A tryptophan on one strand of the target, a two component regulator propeller from the FCB group, is the landmark of this site, with phenylalanines and an isoleucine nearby. The binder is a 73-residue minibinder. All structures and binding changes here come from a computer model that evaluates predicted interfaces, and none is measured.

Target sequence: MVNSIAIDGSGNKWFGTYRGGLAKFDGTNWTAYYTENSGLPNDYIYSIAIDGSGNKWIGTKGGLAKFDNKSWTVYKSANSGLLDDTVLSIAIDGSGNKWIGTYSGGLEVYKEGGVVSVK

Starting binder: MNIKVQMTKEEIKEFAKEVIEFFEKNLDNKKIKEDGIFFIFEILYPALMELVDDEKIKERLKKLYKEVEKKMQ

Structure prediction before any mutation:
Amino acid sequence: MVNSIAIDGSGNKWFGTYRGGLAKFDGTNWTAYYTENSGLPNDYIYSIAIDGSGNKWIGTKGGLAKFDNKSWTVYKSANSGLLDDTVLSIAIDGSGNKWIGTYSGGLEVYKEGGVVSVK
Amino acid sequence: MNIKVQMTKEEIKEFAKEVIEFFEKNLDNKKIKEDGIFFIFEILYPALMELVDDEKIKERLKKLYKEVEKKMQ
Repeated sequence: MVNSIAIDGSGNKWFGTYRGGLAKFDGTNWTAYYTENSGLPNDYIYSIAIDGSGNKWIGTKGGLAKFDNKSWTVYKSANSGLLDDTVLSIAIDGSGNKWIGTYSGGLEVYKEGGVVSVK
Repeated sequence: MNIKVQMTKEEIKEFAKEVIEFFEKNLDNKKIKEDGIFFIFEILYPALMELVDDEKIKERLKKLYKEVEKKMQ
């Protein structure tokens, strides 16, 4: 079952499944990312958003991941301001702020450099 | 509808067309079958059927779904 679909600036389609991890389709090749072959923190994918720099922001049952096609950065409640590791939704506004919805923590705003949340 | 989408309606239609074209070309491709890629279509099909707003594309998806199921047997 697919929970989220997004397209990047190069036309690649990214989709998240809720037991099968993250997949990419570029029109010719299929690439799969899951916990065993990547830095993805959990195979349950709830949301994908792609920012203006082309980073893939992935909401999972085990944290928030940022993937730039080379490196994975994982945010969890233990190592960041994230209130809950179950990240259900991600939206990116016109200013590049990441609006993160978690199961028990409600809505957070995530921005590098200490921008104050407006919600 | 619980699928979160960062794509326009036109981008969704194009995605569906690309998926259809890939699998139609590869129905007899042994490597694609061996790599488990037909299973990816099984996962995408319900999502594309829900998201696409074009009856011709939906009919192509339905026909393809039957062919892919045959290849997976």

The binder's first strand pairs with the target's backbone from Asn3 to Ile7, while its first and third helices cover the target's Phe15, Phe25 and Trp30. Every substitution is in the binder, and each mutant is built from and compared with the current lead, initially the starting design.

Q: Binder Lys4 and Gln6 form the strand pairing and also hydrogen-bond to the backbone of target Leu88 and Ile50, respectively. Binder Glu11 touches target Ile7, and binder Glu18 forms a salt bridge with target Lys13. What follows from K4Q, Q6S, E11W and E18D?

A: Predicted binding is far weaker, and the model cannot place the mutant reliably. Shorter side chains at 4, 6 and 18 may miss their polar partners, though no single substitution can be blamed.

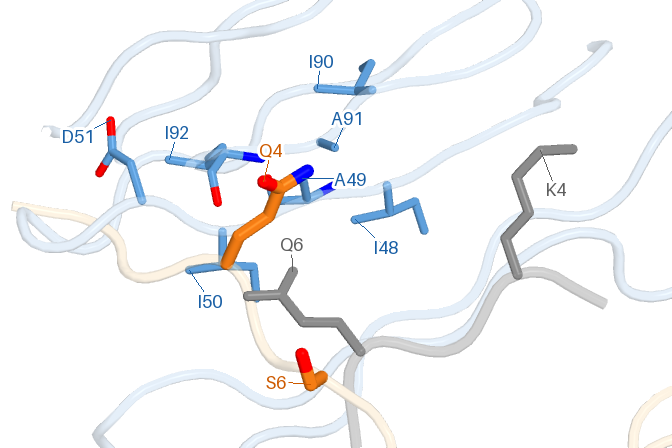
K4Q and Q6S, overlaid on the earlier pose, with old side chains gray, new ones orange and target residues, including Ile48, Ala49 and Ile50, blue. These views use one predicted model apiece and draw its polar contacts as dashes; the text counts only contacts that most of the models share.

Q: Binder Ile3 touches target Ile5, Lys4 sits in the paired strand, binder Phe15 meets target Ile5, Lys13 and Phe25, and binder Ala47 meets target Val2. How does a mutant with I3V, K4Y, F15H and A47R fare?

A: Predicted affinity falls sharply, leaving no dependable pose. Histidine and arginine bring polarity to largely nonpolar contacts, which may contribute.

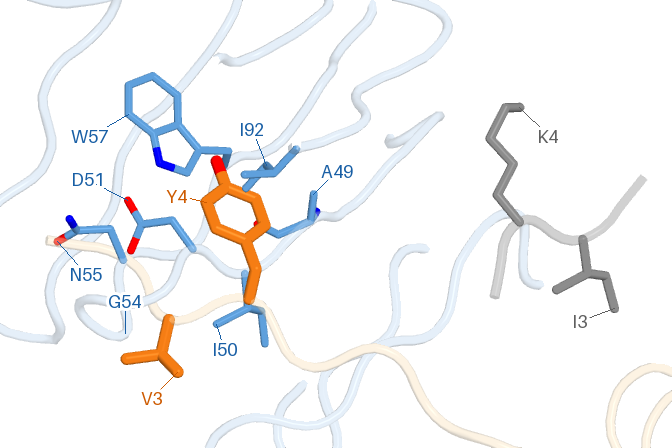
K4Y and I3V, overlaid on the earlier pose, with target Ala49, Ile50 and Trp57.

Q: What does F15Y do alone, adding a hydroxyl to the binder ring that lies against target Ile5, Lys13 and Phe25?

A: It makes predicted binding much weaker, and the placement becomes uncertain. The spot probably favors a wholly nonpolar ring, since burying a hydroxyl without a partner is costly.

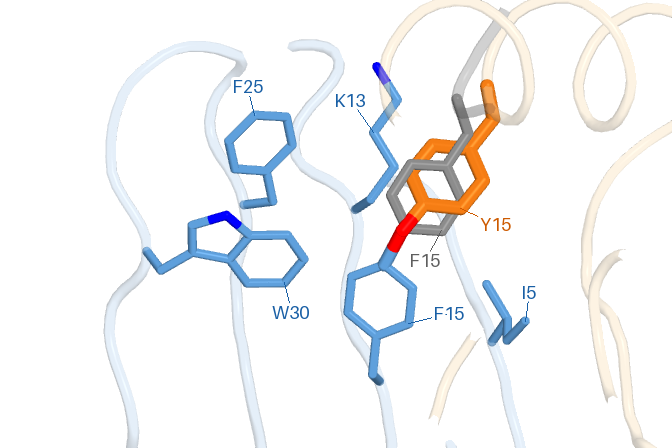
F15Y with target Ile5, Lys13, Phe15, Phe25 and Trp30.

Q: Binder Ile3, just before the paired strand, rests against target Ile5. What is the effect of I3F?

A: Predicted affinity falls steeply, with no trustworthy pose. A rigid ring may be too bulky here, even though it keeps the position hydrophobic.

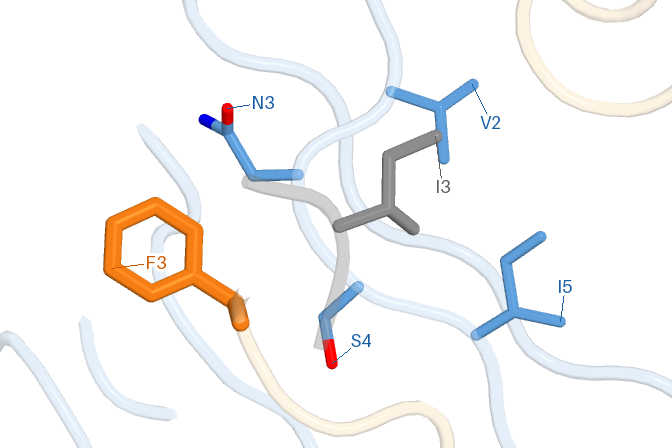
I3F, overlaid on the earlier pose, with target Val2, Asn3, Ser4 and Ile5.

Q: Binder Phe23, in the first helix, contacts target Trp30. What happens with F23D?

A: Predicted binding is far weaker, and no convincing complex emerges. Aspartate likely removes nonpolar cover from the tryptophan and puts a charge in its place.

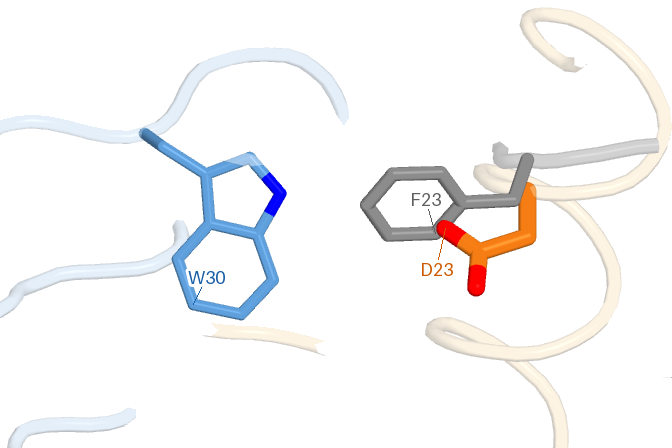
F23D with target Trp30.

Q: The binder's Met1 has no lasting contact with the target. What does M1Q do?

A: Predicted affinity rises, and this mutant becomes the current lead. Gln1 has no lasting contact either, so the contacts do not explain the gain.

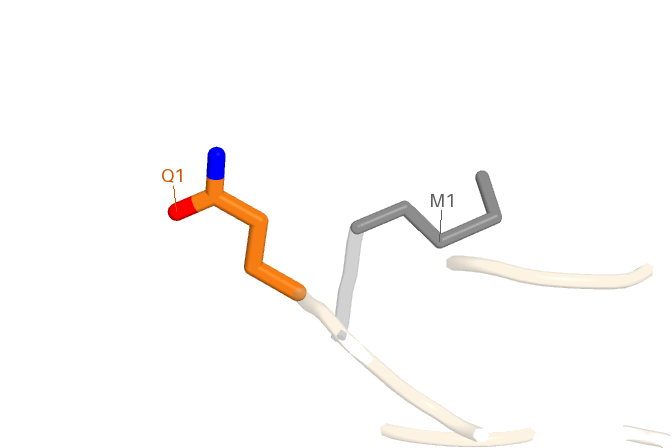
M1Q, with no target residue near enough to draw.

Q: Binder Gln6 pairs with target Ile5 and Ile7, and binder Met7 lies along target Ile5, Ala6 and Ile7. Binder Ile37 touches target Trp30, while binder Leu51 grazes target Ile5. What comes of Q6I, M7Q, I37H and L51Y?

A: A large fall in predicted affinity follows, and the pose is unresolved. Isoleucine cannot make glutamine's side-chain hydrogen bond, and positions 7 and 37 turn polar; any of these could matter.

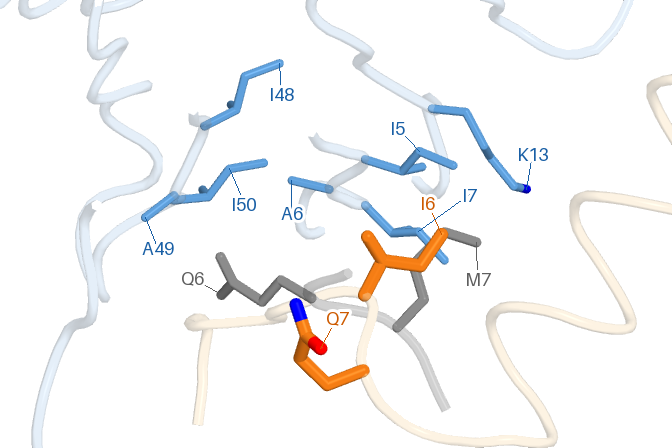
Q6I and M7Q with target Ile5, Ala6, Ile7 and Ile50.

Q: Binder Ile3 touches target Ile5, and binder Lys4 reaches target Leu88. In the binder's third helix, Ile40 contacts target Phe15 and Trp30, and Ile43 brushes target Met1, Val2 and Thr17. How do I3L, K4L, I40R and I43P compare?

A: Predicted binding is about the same, so the current lead stays. Leu3 shifts to target Val2 and Asn3, and Leu4 keeps the strand pairing but loses the Leu88 bond. Arg40 retains target Trp30 and trades target Phe15 for a hydrogen bond to target Tyr34. Pro43 meets target Met1 and Thr17, and binder Met7 gains target Lys13. Gains and losses may cancel.

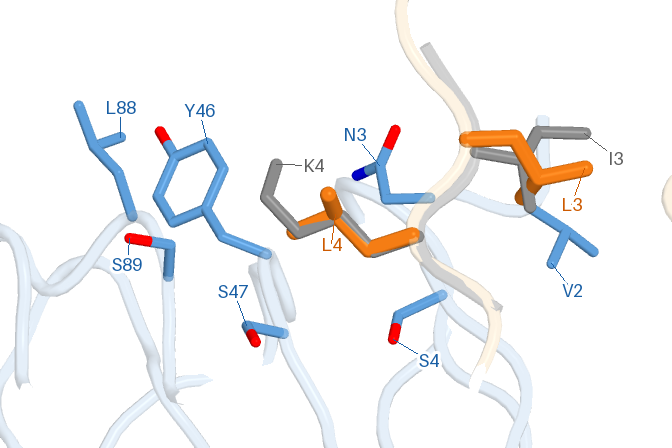
K4L and I3L with target Val2, Asn3, Ser4, Ser47, Leu88 and Ser89.

Q: Binder Phe15 lies against target Ile5, Lys13 and Phe25, and binder Val19 skims target Phe25 and Trp30. Binder Phe23 and Leu44 both touch target Trp30, the latter also target Phe15. What about F15H, V19L, F23I and L44A?

A: Predicted binding is much weaker, without a reliable pose. Together these substitutions probably strip away too much of the nonpolar surface facing the target's rings.

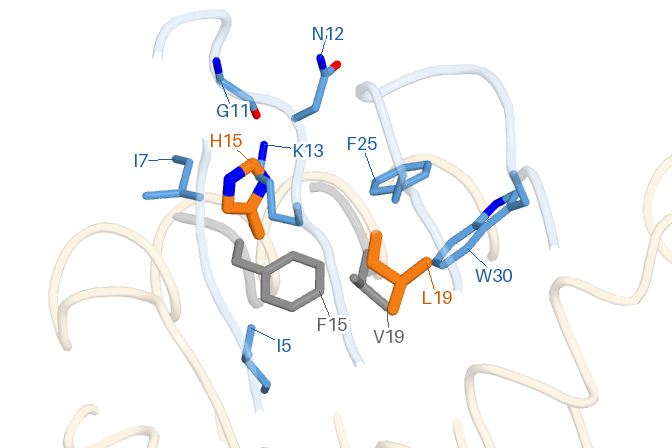
F15H and V19L, overlaid on the earlier pose, with target Ile5, Lys13, Phe25 and Trp30.

Q: Binder Ile3 contacts target Ile5, which binder Leu51 only grazes. Binder Lys4 pairs with target Asn3 and Ile5, and binder Ala47 touches target Val2. What results from I3D, K4R, A47I and L51V?

A: Predicted affinity falls a long way, and the model settles on no clear pose. A charge at 3 or crowding at 47 could be responsible.

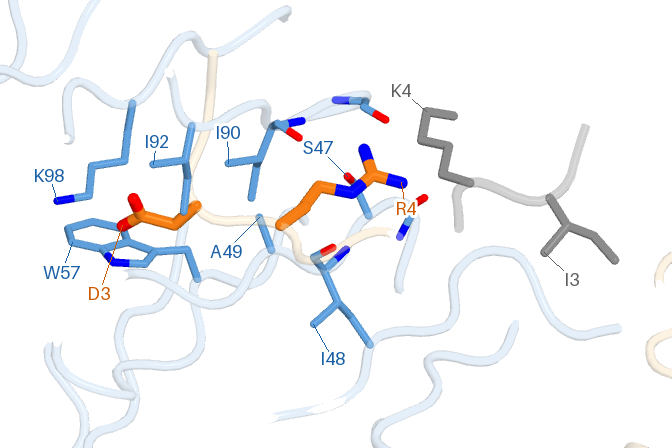
K4R and I3D, overlaid on the earlier pose, with target Tyr46, Ser47 and Leu88.

Q: Binder Gln6 bonds to target Ile50, Met7 lines target Ile5 to Ile7, and Leu44 meets target Phe15 and Trp30, while binder Lys62 has no regular partner. How does the mutant with Q6N, M7L, L44I and K62E do?

A: Its predicted binding is far weaker and its placement doubtful. The interface substitutions conserve chemistry, which suggests that length and branching matter, although K62E cannot be excluded.

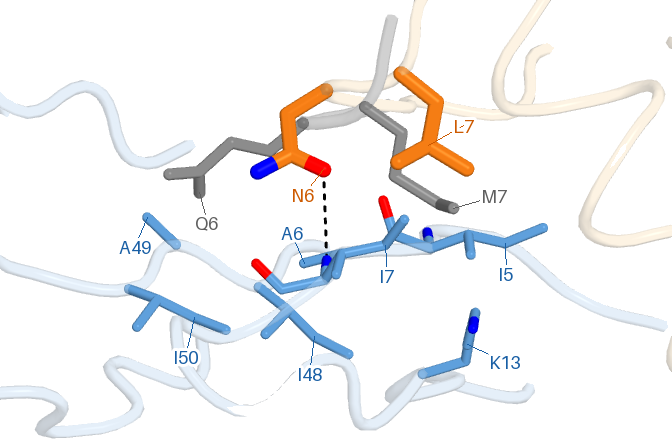
Q6N and M7L with target Ile5, Ala6, Ile7 and Ile50.

Q: Binder Ile40 contacts target Phe15 and Trp30, whereas binder Phe39, Asp53 and Lys71 make no persistent target contact. What follows from F39D, I40Y, D53E and K71V?

A: Predicted affinity rises greatly, and all four substitutions join M1Q in the current lead. Tyr40 keeps both aromatic partners and also reaches target Ala23, perhaps filling space that isoleucine leaves open. The other three still lack steady contacts, but their share of the gain is unknown.

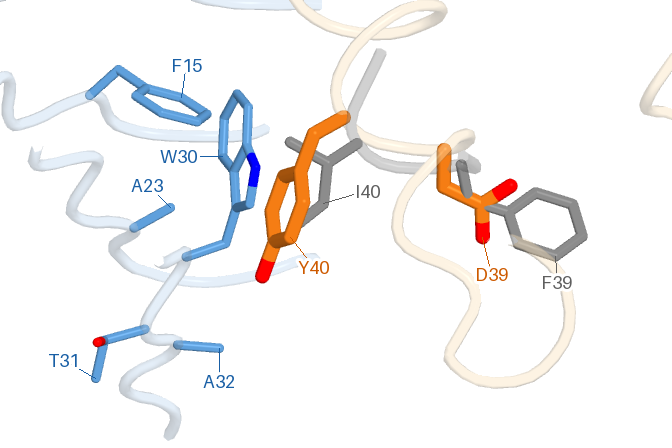
I40Y and F39D with target Phe15, Ala23 and Trp30.

Q: Binder Tyr40 now spans target Phe15, Ala23 and Trp30. Binder Lys4 is in the paired strand, binder Phe15 meets target Ile5, Lys13 and Phe25, and binder Leu51 brushes target Ile5. What do K4N, F15Y, Y40I and L51K do?

A: They make predicted binding much weaker, with no credible pose. F15Y is damaging alone in the starting design and may suffice here, so the effect of restoring Ile40 is unclear.

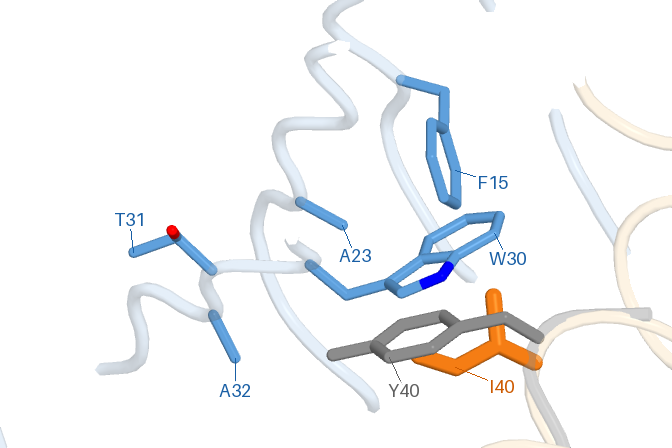
Y40I, overlaid on the earlier pose, with target Phe15, Ala23 and Trp30.

Q: Binder Ile3 lightly skims target Val2 to Ile5, and binder Glu11 touches target Ile7. Binder Leu44 contacts target Phe15 and Trp30, and binder Ala47 target Val2. What is the outcome of I3V, E11D, L44F and A47R?

A: Predicted affinity falls heavily, and the binder's position is uncertain. Larger side chains at 44 and 47 may push the helix off the target, though neither is tested alone.

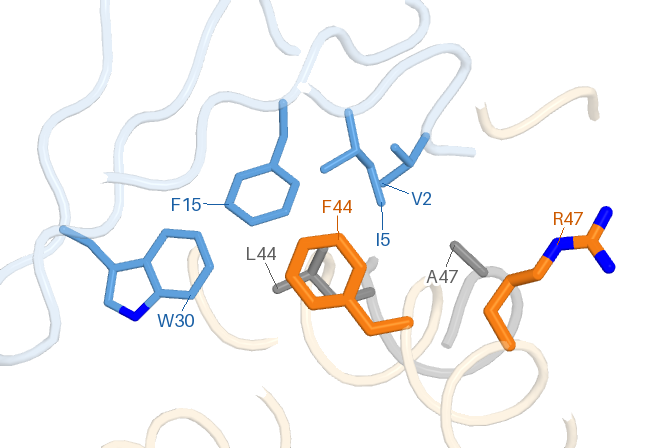
L44F and A47R with target Val2, Ile5, Phe15 and Trp30.

Q: What does Y40L do by itself to a binder whose tyrosine touches target Phe15, Ala23 and Trp30?

A: Predicted binding is weaker. Leu40 keeps target Phe15 and Trp30 but loses Ala23, and a new hydrogen bond from binder Gln1 to the backbone of target Val2 does not compensate. This supports the idea that tyrosine's reach is useful.

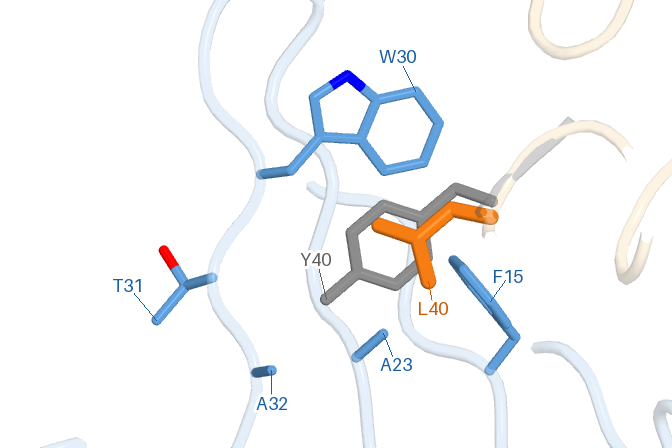
Y40L with target Phe15, Ala23 and Trp30.

Q: Binder Glu11 touches target Ile7, and Glu18 forms the salt bridge to target Lys13. Binder Phe22 meets target Phe25, Thr28 and Trp30, and Tyr40 meets target Phe15, Ala23 and Trp30. How do E11D, E18I, F22L and Y40F fare?

A: Predicted affinity falls sharply, and no pose can be trusted. Losing the salt bridge or the ring at 22 could explain this, so the value of tyrosine's hydroxyl remains open.

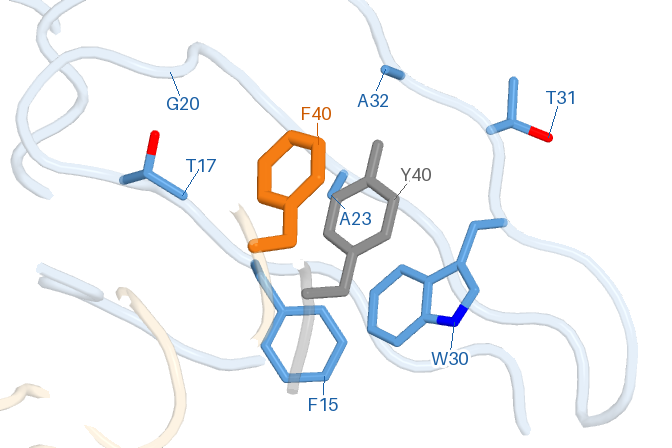
Y40F with target Phe15, Thr17, Ala23 and Trp30.

The best design overall carries M1Q, F39D, I40Y, D53E and K71V. Its interface is modelled with confidence, and its predicted binding is far stronger than the starting design's.

Final binder: QNIKVQMTKEEIKEFAKEVIEFFEKNLDNKKIKEDGIFDYFEILYPALMELVEDEKIKERLKKLYKEVEKVMQ

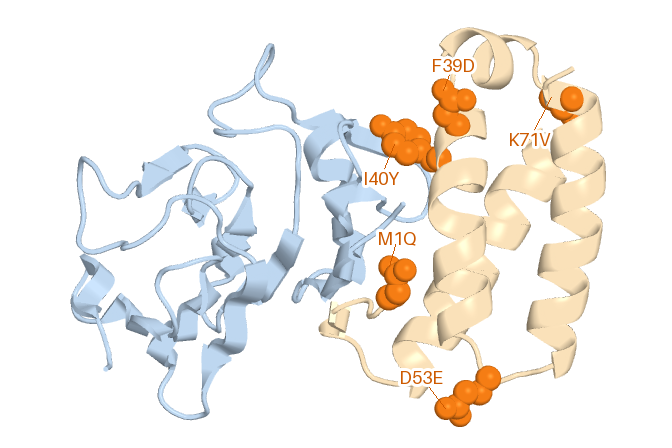
The final complex, with the target pale blue, the binder pale orange and side chains that differ from the start as orange spheres.

The predictions favor a binder that pairs a strand with the target's Asn3 to Ile7 and covers the neighboring aromatic patch. Binder positions 4 and 6 supply the pairing, with Gln6 also reaching target Ile50; leucine can replace Lys4 in at least one combination. Met7 adds nonpolar contact along that target strand, and Glu18 complements target Lys13.

Over the patch, the models favor phenylalanine at binder positions 15 and 23, and tyrosine over leucine at 40, where it spans target Phe15, Ala23 and Trp30. Binder Phe22, Ile37, Leu44 and a small Ala47 complete the nonpolar face, though none is tested alone. The clearest things to avoid are a hydroxyl on the ring at binder position 15, an acidic side chain at 23 and a bulky ring at 3.